# Reading a Nanobody Interface on a DjlA-Domain Protein

The target is a co-chaperone DjlA N-terminal domain-containing protein from Flammeovirga: MNTLPKDLTILETFNFSADEKLSILRFSNMIAAADGKVHKGEITFMVDLIENLKLPISAPLEANNLSFDDVASTIKKMTINKKVLAFEIFKSMIESDNEVHEKEVKIFHKLRMMIDPKKNLNI

The starting binder is a 124-residue nanobody: QVQLQQSGGGLVQAGGSLRLSCAASGRTDSIFLLGWFRQAPGKEREFVGGIIPLFGRITYADSVRGRFTISRDDAKATVYLQMNSLKPEDTAVYYCATTTNLRNYDSAEKMEIWGQGTQVTVSS

Predicted complex (target, then binder):
Amino acid sequence: MNTLPKDLTILETFNFSADEKLSILRFSNMIAAADGKVHKGEITFMVDLIENLKLPISAPLEANNLSFDDVASTIKKMTINKKVLAFEIFKSMIESDNEVHEKEVKIFHKLRMMIDPKKNLNI
Amino acid sequence: QVQLQQSGGGLVQAGGSLRLSCAASGRTDSIFLLGWFRQAPGKEREFVGGIIPLFGRITYADSVRGRFTISRDDAKATVYLQMNSLKPEDTAVYYCATTTNLRNYDSAEKMEIWGQGTQVTVSS
């Protein structure tokens, strides 16, 4: 059970908009930044994510202008299948260095509660 | 095409300080990592520390953590390595380097563009 799709065809089928891609990238970087340390697995995951979303390598600089509320607003408007995939990406970021860090889990749950407060999506 | 021009360095007594500069020119909008490396005589280049602007992060090798500080001046496209509490073991040629391949930000073999190097000599 893969936590990040490697098949570019699957990503193209979902047809994420530019704003959706930047929001996914922004929140993934918020997870990476949560404990203040640089982990090599997170760097690798971020680069893979940029490539699979077909974004320029500079995209995180543009995405850095998005607030948590901006990200949440964009993800809230996504279709159910897009929301599920986005949260699988975020789970994969948390697990990217084979360790689960408390601050990363905390920011993940903060977003999850805003997007799916009634726990209907099983995310 | 990015070019990296280094400055600073020289001879200093143990316990002293030096600041190295690495100025980028050309296609600087493609710089998403700038790393500092050093090579002591007879040894391989080793990572000293780096700045990963993409994630807003600075990281250091354990041997220099707490003594060296990396900063940048975006207006000048310049990154600095402030070296404090220098030891004779810090004697080396120091290089700045960059790559678009962020997966191995601390690997000299993965750097694409290198500065010319600057000698730092710490006498006892």

The target site is largely helical. It includes hydrophobic residues such as Val38, Ile43, Val47 and Ile57, alongside His39, Lys40 and the acidic Asp48 and Glu51.

Numbering is sequential along each chain, not an antibody scheme. Each variant is built on, and compared with, the best design so far, called the reference. All structures and outcomes here are model predictions, untested by experiment.

## The CDR2 and CDR3 loops

Q: The starting binder has no reliable pose, so its contacts are unknown. What does Phe55→His/Arg103→Lys do?

A: It ranks worse. The pose remains uncertain and offers no explanation.

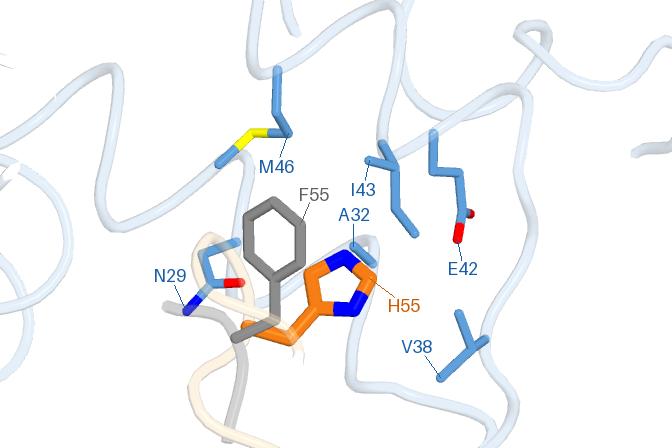
Phe55→His near target Asn29, Ile43 and Met46, with the old side chain gray, the new one orange and target residues blue. Throughout, dashed lines are the polar contacts of just the one model drawn; the discussion ignores those that don't recur across predictions.

Q: Leu102 in CDR3 likewise has no assignable contacts. How does Leu102→Arg fare?

A: It ranks better and becomes the reference. A credible pose emerges, with Arg102 against target Val47 and Ile57. Arginine may suit this spot because its long stem can cover hydrophobic surface while its charged tip stays solvated.

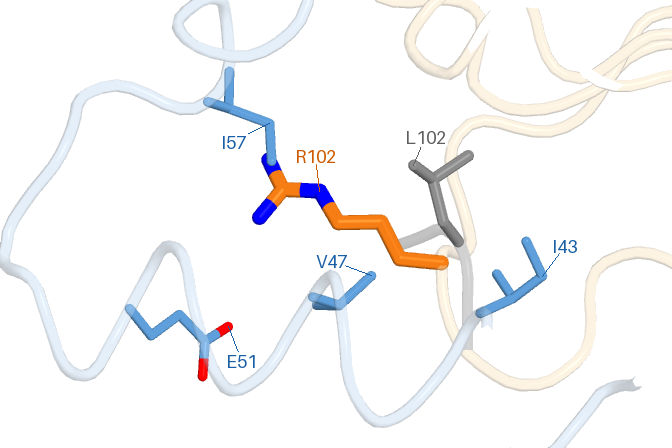
Leu102→Arg near target Val47, Glu51 and Ile57.

Q: Binder Phe55 lies against target Ile43, Met46, Val47, Ile50 and Pro60, and its backbone hydrogen-bonds to Asn29. Binder Tyr105 touches target Lys40 and Ile43. What follows from Phe55→Glu/Tyr105→Ile?

A: The variant ranks far lower, and the pose becomes unreliable. A carboxylate in a hydrophobic patch is a plausible cause, though the two mutations cannot be separated.

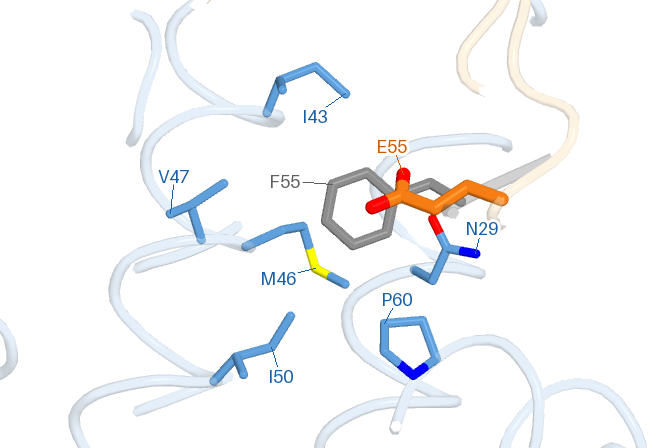
Phe55→Glu, overlaid on the earlier pose, among target Met46, Val47, Ile50 and Pro60.

Q: Ile52 in CDR2 rests on target Ile43. What about Ile52→Thr?

A: It is predicted to be strongly deleterious, leaving no dependable pose. The smaller, polar threonine probably cannot maintain that hydrophobic contact.

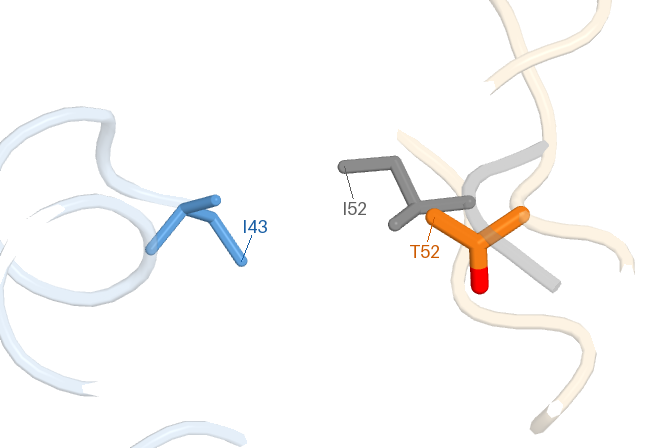
Ile52→Thr, overlaid on the earlier pose, beside target Ile43.

Q: Binder Arg57 hydrogen-bonds to the backbone of target Ala32 and touches Ala33 and Val38. Where does Arg57→Tyr rank?

A: It ranks far higher and is the new reference. Tyr57 hydrogen-bonds to target Asn29 and covers Ala32, Val38 and Ile43. Binder Thr59 gains a hydrogen bond to the target's Val38 backbone, and binder Phe32 and Phe55 reach target Ile57. An uncharged side chain seems to fit this mostly nonpolar surface better.

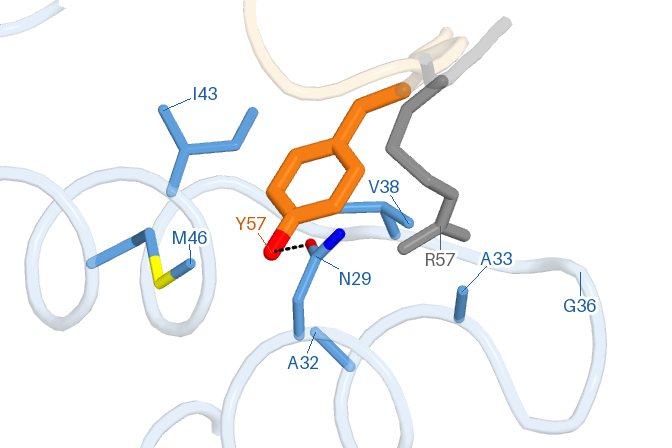
Arg57→Tyr near target Asn29, Ala32, Val38 and Ile43.

## CDR3 and the acidic patch

Q: Binder Asn101 makes no consistent contact with the target. What does Asn101→Ser do?

A: It underperforms in silico. Ser101 makes none either, while binder Phe32 and Phe55 lose target Ile57. Asparagine may help shape the loop.

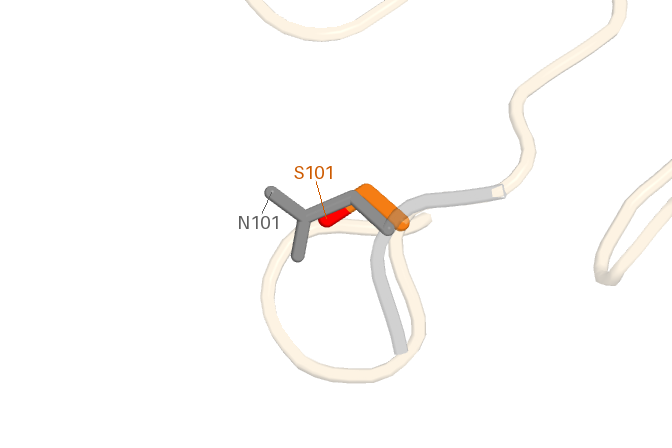
Asn101→Ser, with no target residue close enough to draw.

Q: Binder Arg103 leans on target Val47 and forms salt bridges with Asp48 and Glu51. How does Arg103→His compare?

A: It is predicted to be roughly neutral, and the reference keeps arginine. His103 hydrogen-bonds to target Glu51, suggesting that a polar link can stand in for the salt bridges.

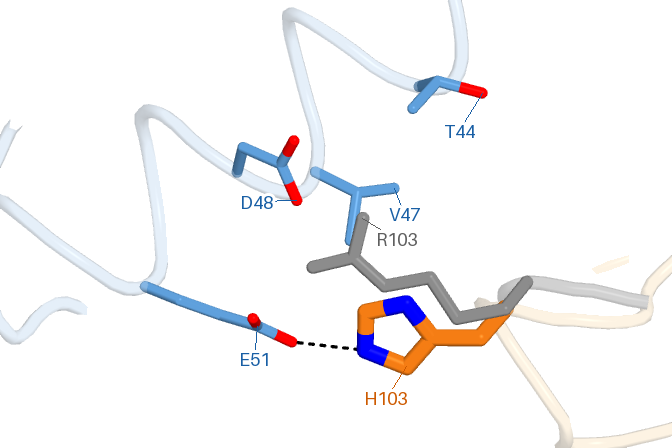
Arg103→His near target Val47, Asp48 and Glu51.

## The target loop around Val38

Q: Binder Thr59 hydrogen-bonds to the backbone of target Val38 and touches Ile43. What happens with Thr59→Gly?

A: The variant is a much poorer predicted binder. Gly59 keeps neither contact, and framework Arg65 parts from target His39. Losing the side chain likely removes an anchor, and glycine may also loosen the backbone.

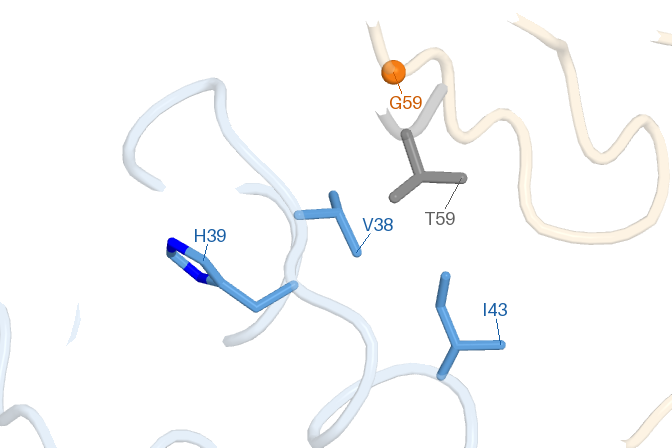
Thr59→Gly near target Val38, His39 and Ile43.

Q: Starting from those same threonine contacts, how does Thr59→Ser fare?

A: It also ranks far worse. Serine retains a hydroxyl yet only grazes target Val38 and Ile43. Threonine's methyl group probably supplies packing and orients the hydroxyl for bonding.

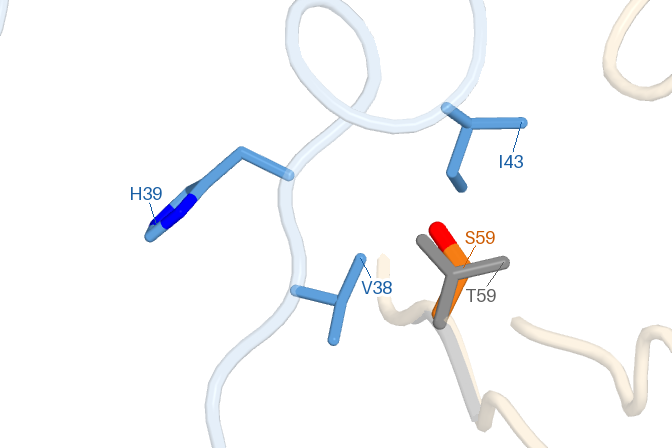
Thr59→Ser near target Val38, His39 and Ile43.

## The helix face around Val47

Q: Binder Pro53 just brushes target Leu61, while Arg103 engages target Val47 and both acids. What does Pro53→Ala/Arg103→Lys do?

A: It underperforms by a wide margin in silico. Ala53 has no lasting contact, and Lys103 scarcely reaches the acids. Lost loop rigidity, lysine's shorter reach, or both could be responsible.

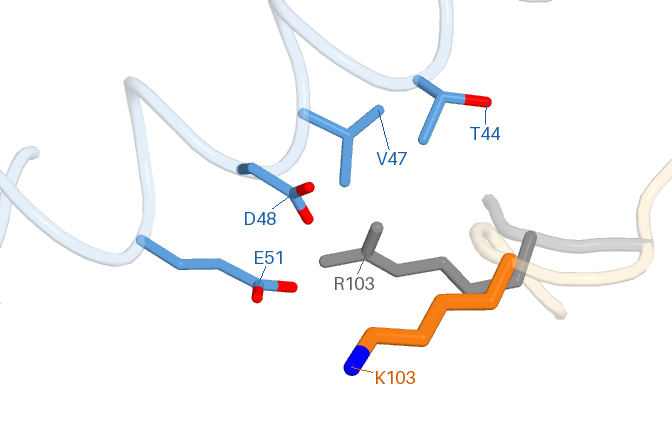
Arg103→Lys near target Val47, Asp48 and Glu51.

Q: With Arg103 making those same contacts, what about Arg103→Ile?

A: It ranks far lower. Ile103 finds no stable partner, even in target Val47. Together with the histidine result, this suggests that the position needs a polar link to the acidic patch.

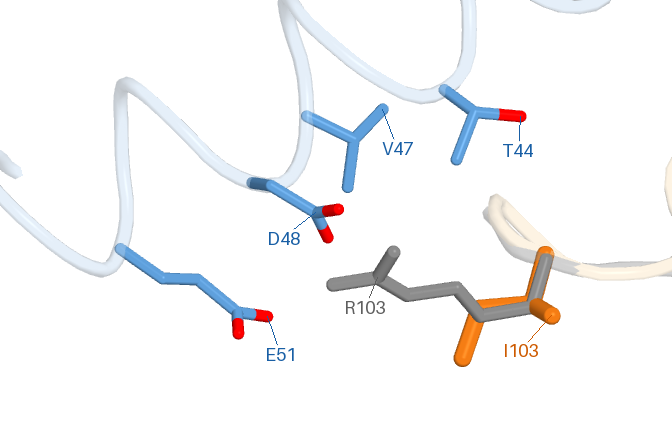
Arg103→Ile near target Val47, Asp48 and Glu51.

Q: Binder Arg102 lies on target Val47 and Ile57. Now that Tyr57 is in the binder, how does the reversal Arg102→Leu rank?

A: Far worse. Leucine touches the same residues, but binder Phe32 loses target Ile43 and Val47. Arginine may help seat the neighboring loops, or complement the nearby acids without forming a salt bridge.

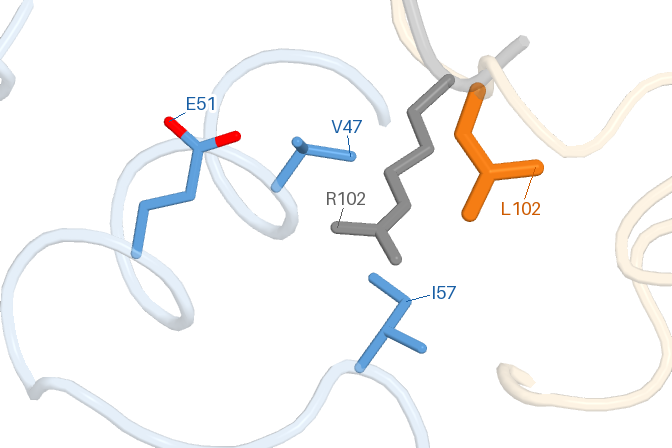
Arg102→Leu near target Val47, Glu51 and Ile57.

## The flanks of the hydrophobic patch

Q: Binder Tyr57 bonds to target Asn29 and covers Ala32, Val38 and Ile43, while binder Lys110 has no regular target contact. What comes of Tyr57→Leu/Lys110→Ala?

A: The pair outperforms the reference in silico, and both mutations are kept. Leu57 sits on target Ala32, Ala33 and Val38. New hydrogen bonds join binder Arg65 to target His39, and the binder's Arg103 backbone to target Lys40. Leucine may fit this nonpolar surface more snugly, but its contribution cannot be separated from that of Ala110.

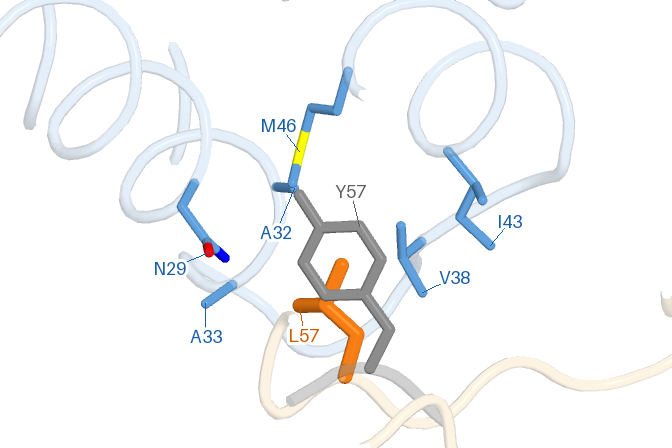
Tyr57→Leu near target Asn29, Ala32, Ala33 and Val38.

Q: Binder Arg102 still touches target Val47 and Ile57. What does Arg102→Trp do?

A: It gives a poorer predicted binder. Tryptophan keeps both contacts and adds target Ile50, but the Arg103 backbone bond to target Lys40 disappears. As with leucine, hydrophobic contact alone seems not to replace arginine.

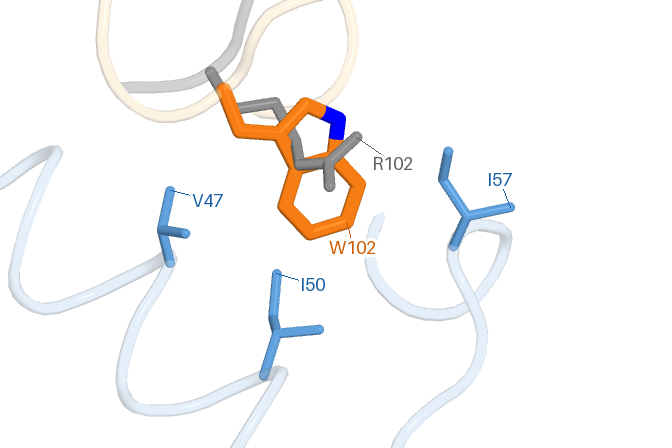
Arg102→Trp near target Val47, Ile50 and Ile57.

Q: Binder Thr59 contacts target Val38 and Ile43, and Arg103 contacts target Lys40, Val47 and both acids. How does Thr59→Phe/Arg103→Lys fare?

A: It is predicted to be strongly deleterious. Phe59 touches target His39, Lys40 and Ile43 but lacks the hydrogen bond to Val38. Lys103 retains only the salt bridges. Losing threonine probably hurts, as before, though lysine may contribute.

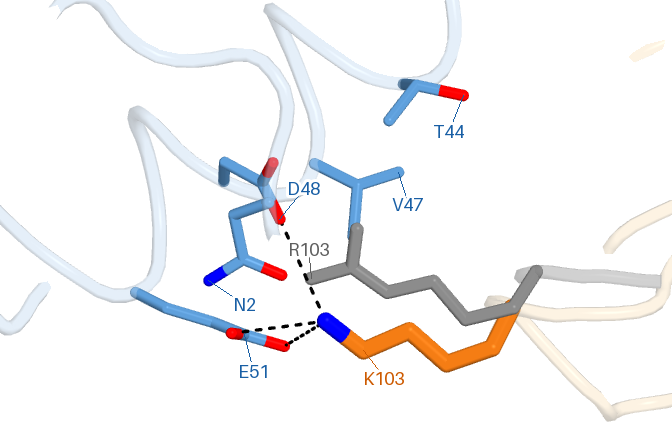
Arg103→Lys near target Val47, Asp48 and Glu51.

Q: Binder Leu54 covers target Ile57, Pro60 and Leu61, and Arg103 has the contacts just described. What about Leu54→Met/Arg103→Gly?

A: The variant ranks far lower. Met54 keeps only target Ile57, and Gly103 merely skims target Lys40. Losing the link to the acids is a likely cost, but neither mutation is tested alone.

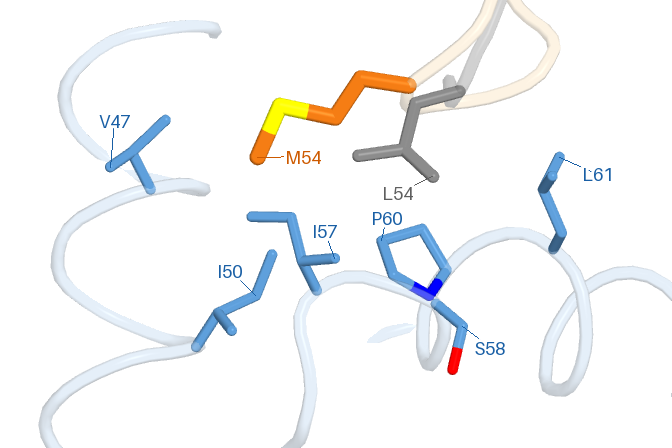
Leu54→Met near target Ile57, Pro60 and Leu61.

## The whole interface

The best design carries Arg57→Leu/Leu102→Arg/Lys110→Ala. It ranks far above the start and has a confidently predicted interface.

Its sequence is: QVQLQQSGGGLVQAGGSLRLSCAASGRTDSIFLLGWFRQAPGKEREFVGGIIPLFGLITYADSVRGRFTISRDDAKATVYLQMNSLKPEDTAVYYCATTTNRRNYDSAEAMEIWGQGTQVTVSS

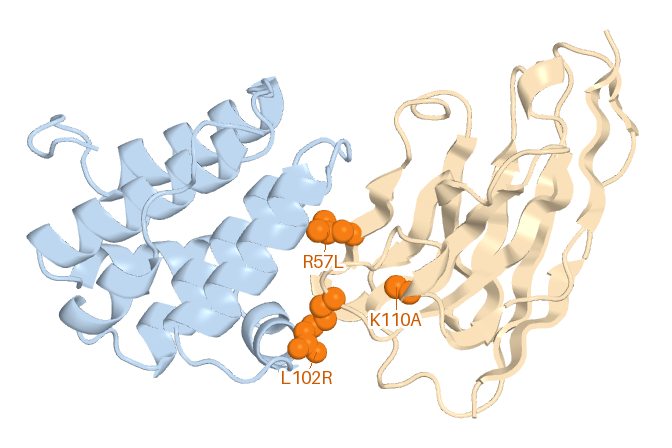
The final complex, with the target pale blue, the binder pale orange and side chains that differ from the start as orange spheres.

The predictions favor a hydrophobic center, with binder Phe32, Ile52, Leu54 and Phe55 covering the target surface from Ile43 and Val47 to Pro60 and Leu61. Beside it, binder position 57 does best with an uncharged side chain that packs well, such as leucine or tyrosine.

Around that center, they favor Thr59 for bonding to the target's Val38 backbone, arginine at 102, and arginine or histidine at 103 facing the acidic patch. Binder Tyr105 and Asp106 meet target Lys40, the latter through a salt bridge, and Arg65 bonds to target His39, though none of these three is probed alone.

They disfavor polar substitutions in the center, serine at 101, replacing Thr59 even with serine, and hydrophobic residues at 102 or 103. Lysine at 103 appears only in losing pairs, so its own effect remains unresolved.